Researcher: The target is a leucine-rich repeat protein from Perkinsela sp. CCAP 1560/4.

Target sequence: MVVDGLPATMKDLRLSNNQFIGEISLESLPERLQYLDIANNQLSGAICLTSLPPALIQLFLEGNHFEGSLDLTQLPTTLQSIQLCDNIFSGTIDLGHLPPTVSHLSASNNNLSGTLRVPPSVQFTREGNTKLTLEFMPEKELF

Starting minibinder: MSEEEIKKIFDEFYKYADEEIKKVMDNPKSSIQDLYDLKEYLDEKFDELFEELRKKGADEETRDEYLREFVRRWDKALLEYLRRQFQ

Predicted complex (target, then binder):
């Protein structure tokens, strides 16, 4: 699935709850895009998150068949939430370079693995990744 | 315990969880922190419920199956809340 030729002034792209299939590239999306929702389709393959639109605030990718590893080290500094749950993402993830604006990140029900530190400013959901462990528990569970 | 008995017990938990989530989602004074506070409470109830079923022979594979469904329901509510912020 190729998403190009969109108006340069577009701020919202809402394609959720359809039956789109195949791979998608997010590299050619309009630079003023603030809201991207492609959740709940049958999209597959790897997805690159290092070339997202620089004004992006909300990213909904949940409920697809996305696979492969995640690089969350180059997210736009405007991003507030990114939703990755209910896919087949694998490998480790690094939350040490999240923009300070990110407050909500769900990665539940994937195939993520390894040991992970969660910044205290981020509400992070990870249940259903049986090989994923937290290095430091949330503050209210440390005692 | 039969698989049917276990399913019935978790169906009651999901019904309870859905009702509590709906109370938060329908309250216009609620914040997203209220949803996360509720999740913490429901997580504790899920763990208590499974510990009782573990004593009756339920295994970790069964726990993982029902946990994934619980989290899927929770995520659906959270993601609906987040979408409302950008309508």
């Amino acid at each position: 699935m190729v998403v190009d030729g969109l108006p340069a002034t577009m701020k919202d792209l809402r394609l959720s709850n359809n039956q789109f299939i195949g791979e998608i590239s997010l590299e050619s999306l309009p630079e003023r895009l603030q809201y991207l929702d492609i959740a709940n389709n049958q999209l597959s393959g790897a997805i690159c998150l290092t070339s997202l639109p620089p004004a992006l605030i909300q990213l909904f990718l949940e409920g697809n068949h996305f696979e492969g590893s995640l690089d969350l080290t180059q997210l736009p500094t405007t991003l507030q939430s990114i939703q990755l749950c209910d896919n087949i993402f694998s490998g480790t993830i690094d939350l040490g370079h999240l923009p300070p604006t990110v407050s909500h990140l769900s990665a539940s029900n994937n195939n993520l693995s390894g040991t992970l530190r969660v910044p205290p400013s981020v509400q992070f959901t990870r249940e259903g990744n049986t090989k994923l462990t937290l290095e430091f528990m949330p503050e209210k569970e440390l005692f | 315990m039969s698989e049917e008995e276990i399913k019935k017990i978790f169906d009651e938990f999901y019904k309870y969880a859905d009702e509590e989530i709906k109370k938060v989602m329908d309250n216009p004074k609620s914040s997203i922190q209220d949803l996360y506070d509720l999740k913490e409470y429901l997580d504790e109830k899920f763990d208590e419920l499974f510990e009782e079923l573990r004593k009756k022979g339920a295994d970790e594979e069964t726990r993982d199956e029902y946990l994934r469904e619980f989290v899927r329901r929770w995520d659906k509510a959270l993601l609906e809340y987040l979408r409302r912020q950008f309508q």

Modeller: All structures and effects on binding discussed here are computed predictions, not measurements.

Researcher: What happens to the binder with Y36F+R68P+L82M?

Modeller: The variant is predicted to be strongly deleterious, with no reliable binding pose. In the starting binder, our reference, Tyr36 hydrogen-bonds to target His104, Arg68 makes a backbone hydrogen bond with target Asn109, and Leu82 rests against target Phe60 and His104. Phenylalanine lacks the hydroxyl and proline may distort helix 3, but no single replacement can be blamed.

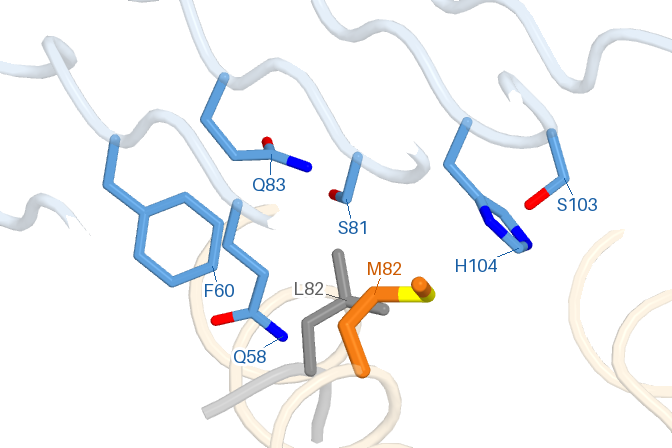
L82M near target Phe60, Gln83 and His104, with the old side chain gray, the new one orange and target residues blue. These views use one predicted model apiece and draw its polar contacts as dashes; the text follows the consensus of the predictions, so the two can differ.

Researcher: What about Q33H+K39T+D43Q, all in helix 2?

Modeller: The prediction is strongly deleterious, and the binder's placement becomes uncertain. Its Gln33 only grazes target Gln123, while its Lys39 and Asp43 both lie near target Glu127. Replacing Asp43 removes a like charge, but replacing Lys39 sacrifices a salt bridge, which may matter more.

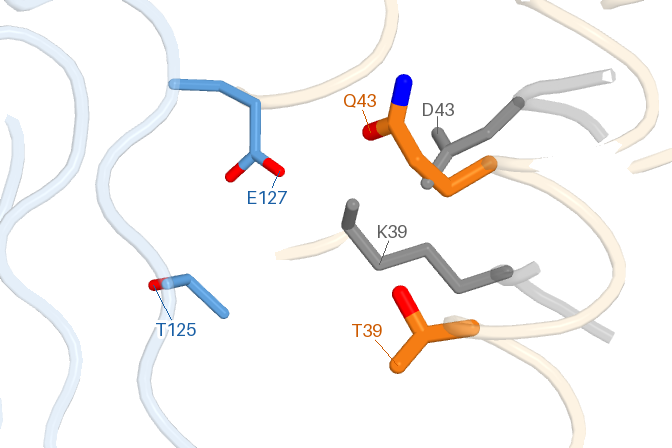
D43Q and K39T beside target Thr125 and Glu127.

Researcher: And V71M, in helix 3?

Modeller: It is predicted to be deleterious. Binder Val71 sits against target Glu127. Methionine keeps that contact and reaches target Ser108, but binder Asp75 loses its hydrogen bond to target Ser106. The longer side chain may disturb this neighbouring polar site.

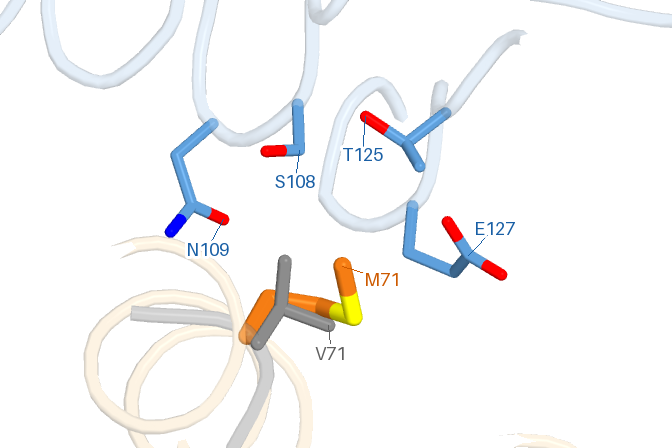
V71M beside target Ser108 and Glu127.

Researcher: How does I32L+L67R+R68L fare?

Modeller: This variant is predicted to be deleterious. Binder Arg67 gains a salt bridge to target Glu127, but binder Lys39 loses its own. Binder Leu68 trades target Asn109 for Glu127 and Gly128, while target His104 loses both steady contact with binder position 32 and its hydrogen bond to binder Tyr36. The new contacts apparently do not repay those losses.

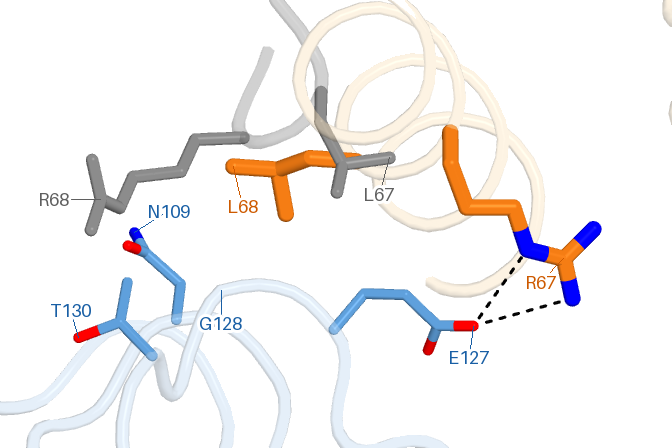
R68L and L67R near target Asn109, Glu127 and Gly128.

Researcher: What does F86W do at the end of helix 3?

Modeller: It is predicted to be beneficial, and becomes the reference. Binder Phe86 lies against target Tyr35, Ile57 and Gln58, with a backbone hydrogen bond to target Arg14. Tryptophan keeps that packing, extends it to target Gln34, and hydrogen-bonds to target Asp12 in place of Arg14. Its larger ring, which carries an NH donor, seems to suit a partly hydrophobic patch with an acidic edge.

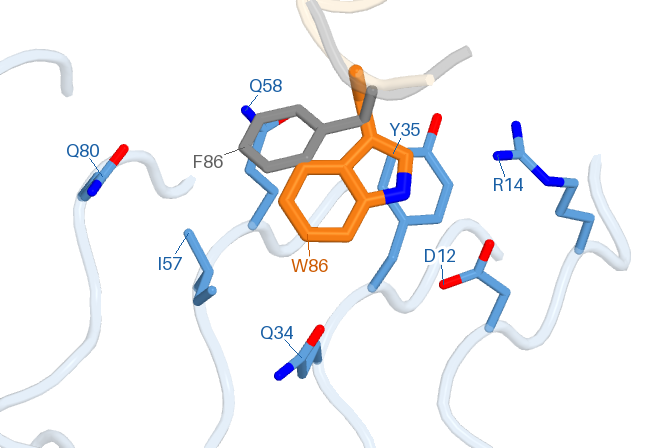
F86W among target Asp12, Arg14, Gln34, Tyr35, Ile57 and Gln58.

Researcher: With Trp86 carried forward, what about Y36W+L67F+L82M?

Modeller: The combination is predicted to be strongly deleterious, yielding no dependable complex. In the reference, binder Tyr36 and Leu82 both touch target His104, and binder Leu67 touches target Glu127. Larger rings and a flexible methionine may fit poorly there, though their effects cannot be separated.

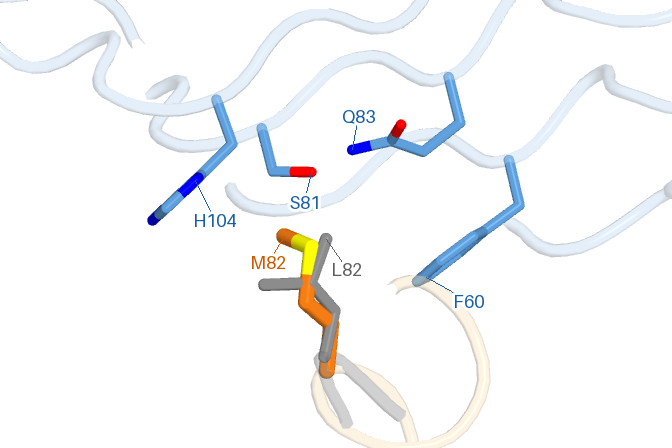
L82M beside target Phe60, Ser81, Gln83 and His104.

Researcher: How does V71M behave in this reference?

Modeller: Here it is predicted to be neutral, so Val71 stays. Valine now touches both target Ser108 and Glu127, and methionine does the same, this time without costing a hydrogen bond elsewhere. Extra length shows no advantage in either background.

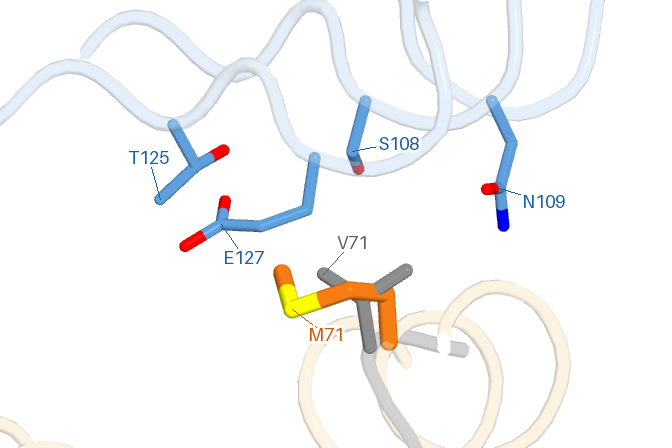
V71M near target Ser108, Asn109, Thr125 and Glu127.

Researcher: And R68I, also in helix 3?

Modeller: That replacement is predicted to be deleterious. Binder Arg68 contacts target Asn109 and Gly128, whereas isoleucine lies against Glu127 and Gly128 without the backbone hydrogen bond to Asn109. The binder gains contacts with target Thr125, but loses its Lys39 salt bridge and the contact of its Asp64 with target Thr130. Arginine may help seat the helix against these loops.

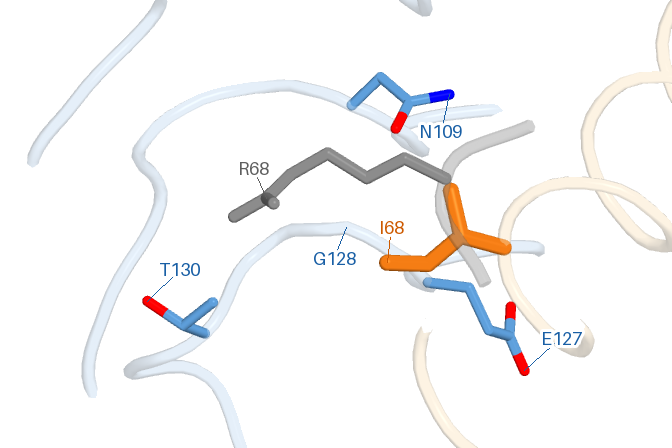
R68I near target Asn109, Glu127, Gly128 and Thr130.

Researcher: Further along that helix, what comes of L79I+L82M+R83K?

Modeller: It is predicted to be strongly deleterious, and no trustworthy pose emerges. In the reference, binder Leu79 touches target Glu62 and Gln83, binder Leu82 and Arg83 share target Phe60, and that arginine forms salt bridges with target Asp37 and Glu62. Lysine keeps the charge but may not span both acids, and either leucine replacement could contribute.

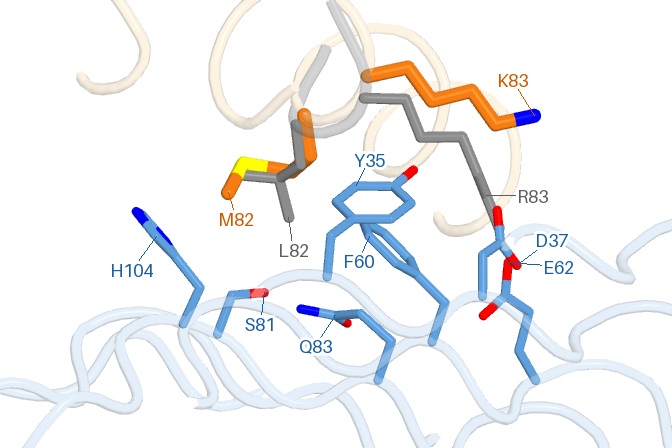
L82M and R83K laid onto the reference pose, near target Asp37, Phe60, Glu62 and His104.

Researcher: What about Y36T+V71S+W86Y?

Modeller: The predicted effect is strongly deleterious, leaving the binding mode unresolved. All three side chains shrink, at sites facing target His104, Glu127 and Tyr35 respectively. Packing may therefore thin out in several places at once.

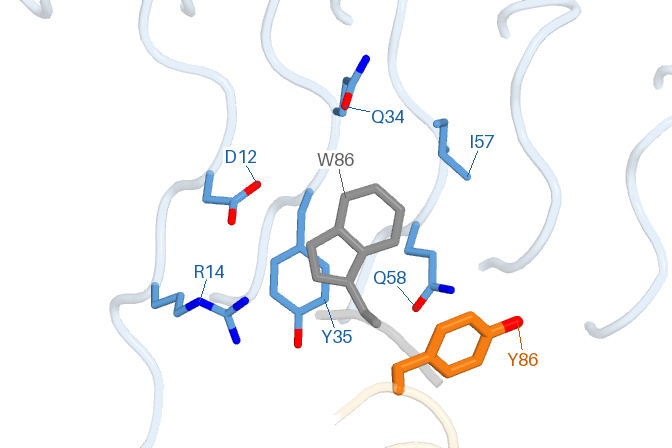
W86Y laid onto the reference pose, near target Asp12, Tyr35 and Ile57.

Researcher: And L67A+R68A+L82R?

Modeller: This variant is predicted to be strongly deleterious. The alanines scarcely reach the target loops around Asn109 and Glu127. Binder Arg82 keeps target Phe60 and hydrogen-bonds to target Ser81, but both it and binder Ile32 let go of target His104. The salt bridge from binder Lys39 also disappears. A new one between binder Arg72 and target Asp86 seems insufficient to compensate.

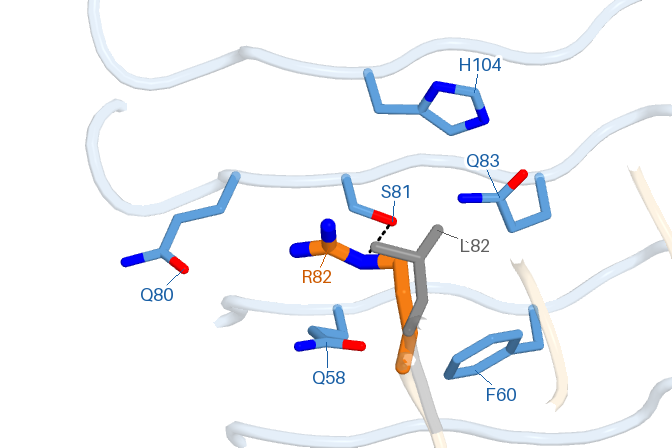
L82R near target Phe60, Ser81 and His104.

Researcher: What does D75N do in the middle of helix 3?

Modeller: It is predicted to be strongly deleterious on its own, with no convincing pose. Binder Asp75 touches target Cys85 and hydrogen-bonds to target Ser106 and Ser108, despite the nearby target Asp86. Asparagine is similar in size but uncharged, which suggests that the carboxylate's strength as a hydrogen-bond acceptor outweighs that repulsion.

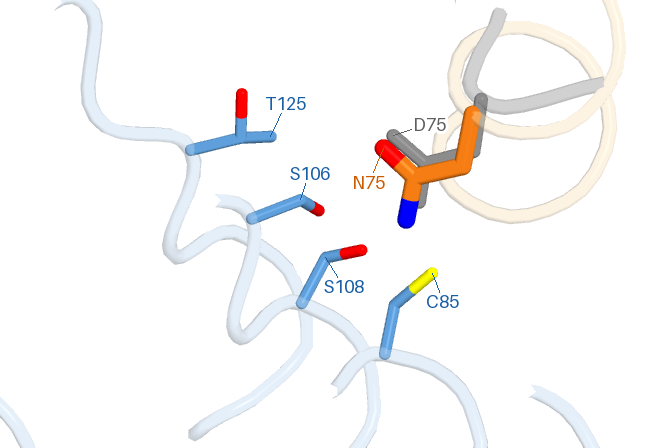
D75N laid onto the reference pose, near target Cys85, Ser106 and Ser108.

Researcher: How about Q33V+L79D+R83K?

Modeller: Together they are predicted to be strongly deleterious, and the binder cannot be placed reliably. Its Gln33 is peripheral, but its new Asp79 would bring a negative charge beside target Glu62 just as the arginine pairing with that acid is replaced. Repulsion is a plausible cause, though it is not isolated.

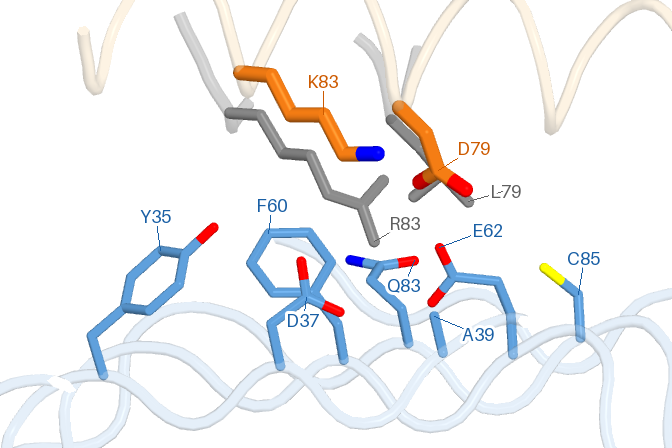
R83K and L79D laid onto the reference pose, near target Asp37, Phe60 and Glu62.

Researcher: And K39E alone, in helix 2?

Modeller: The replacement is predicted to be strongly deleterious, with no well-defined complex. Binder Lys39 forms a salt bridge with target Glu127, which already has binder Asp43 nearby. Reversing the charge probably leaves a cluster of mutually repelling acids.

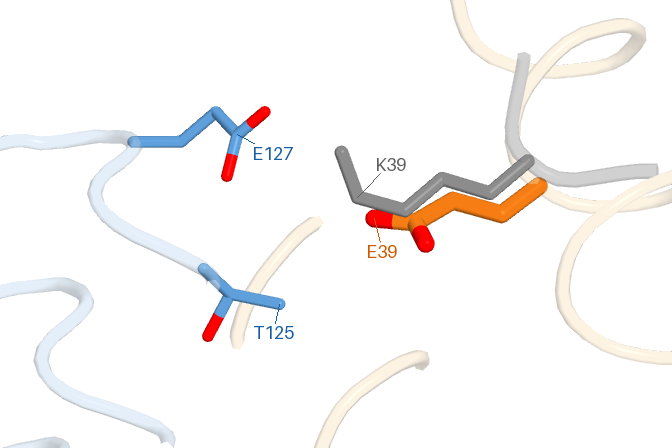
K39E beside target Thr125 and Glu127.

Researcher: What happens with K7R+I32V+L79N?

Modeller: The variant is predicted to be beneficial, and all three replacements enter the reference. Binder Asn79 keeps leucine's contacts with target Glu62 and Gln83 and adds a hydrogen bond to Glu62, while binder Leu82 now also reaches target Gln83. Binder Val32 still touches target His104, and position 7 in helix 1 has no lasting target contact either way. A neutral donor facing an acid is an appealing explanation, but the credit belongs to the set.

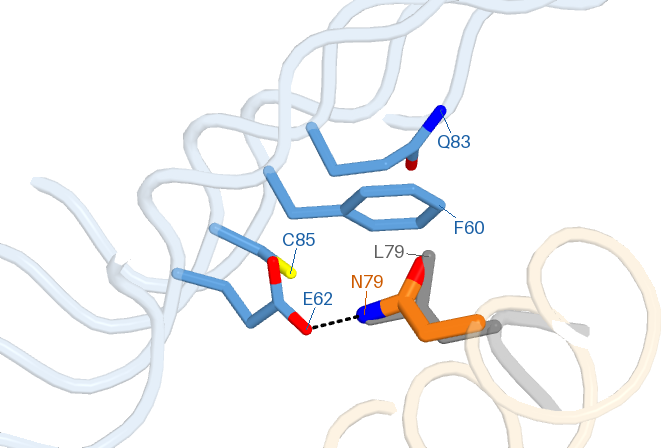
L79N near target Phe60, Glu62, Gln83 and Cys85.

Researcher: From there, what does Y36S do?

Modeller: It is predicted to be strongly deleterious. Binder Tyr36 lies against target His104 and Gln123 and hydrogen-bonds to the histidine, whereas serine offers only a hydrogen bond to Gln123. Packing against target Asn109 and Thr130 is lost too. A hydroxyl alone seems inadequate without the ring's reach and surface.

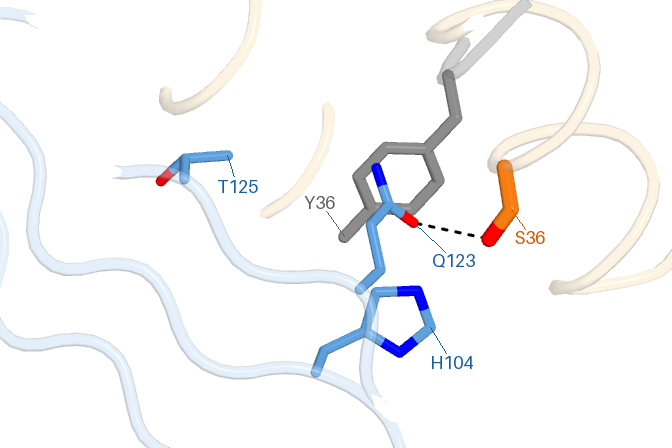
Y36S near target His104, Gln123 and Thr125.

Researcher: And F10Y+V71M+L78F?

Modeller: That combination is predicted to be strongly deleterious, and the binder adopts a different pose. Its Met71 leaves target Ser108 and Glu127 and merely brushes target Arg14. Its position 78, formerly grazing target Gln83, now meets target Met10, while its Tyr10 in helix 1 stays out of the interface. These contacts describe the move without explaining it.

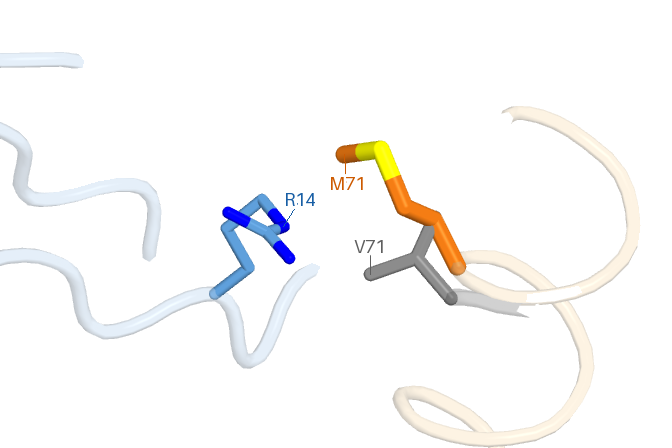
V71M near target Arg14, with the old binder laid onto the new pose.

Researcher: What about N79Y?

Modeller: It is predicted to be deleterious. Tyrosine exchanges the hydrogen bond to target Glu62 for bonds to target Ser16 and Asp37, and spreads onto target Ala39 and Phe60. However, target His104 loses its hydrogen bond to binder Tyr36 and its contact with binder Leu82, and binder Arg83 comes off target Phe60. The bulky ring seems to gain contacts at other residues' expense.

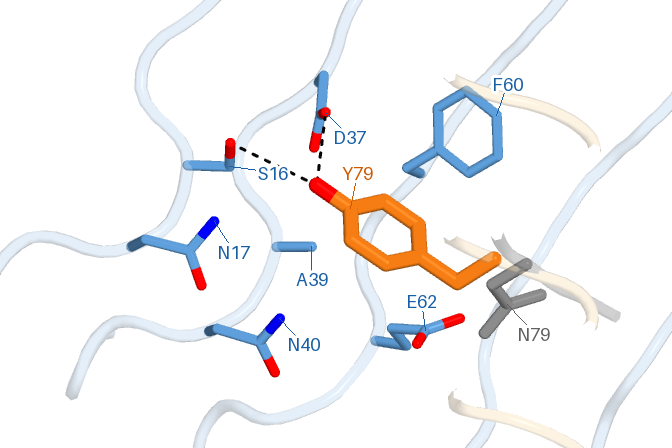
N79Y among target Ser16, Asp37, Ala39, Phe60 and Glu62.

Researcher: Which design is best overall?

Modeller: The one carrying K7R+I32V+L79N+F86W. Relative to the start, this set is predicted to be strongly beneficial, and its interface is modelled with confidence.

Final sequence: MSEEEIRKIFDEFYKYADEEIKKVMDNPKSSVQDLYDLKEYLDEKFDELFEELRKKGADEETRDEYLREFVRRWDKALNEYLRRQWQ

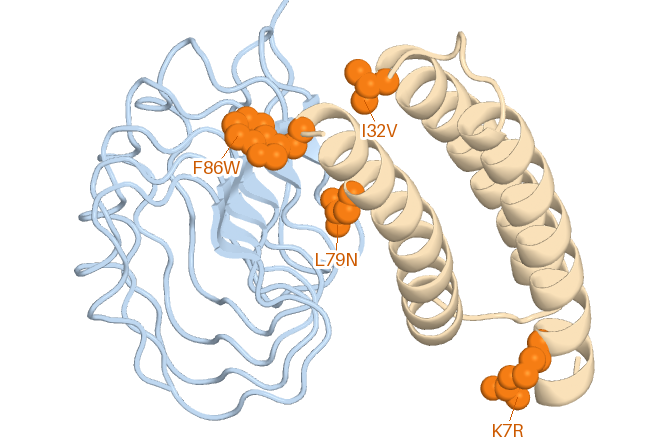
The whole final complex, with the target pale blue, the binder pale orange and side chains that differ from the start as orange spheres.

Researcher: What does this target want from a binder?

Modeller: The predictions favor aromatic packing combined with well-matched polar partners. On binder helix 3, that means tryptophan at 86, covering the target's Tyr35 patch and bonding to its Asp12, aspartate at 75 for target Ser106 and Ser108, and arginine at 68 against target Asn109 and Gly128. On helix 2, they favor tyrosine at 36 for target His104 and a positive charge at 39 for target Glu127.

With less certainty, since the evidence comes mostly from combined replacements, they favor a small neutral donor at binder position 79 for target Glu62, arginine at 83 for target Asp37 and Glu62, and leucine at 82 and valine or isoleucine at 32 around target His104. Valine suffices at 71.

They argue against reversing the binder's charge at 39, neutralizing 75, shrinking 36, or placing isoleucine at 68 or a bulky ring at 79. New contacts tend not to help when they displace the existing ones around target His104 and Glu127.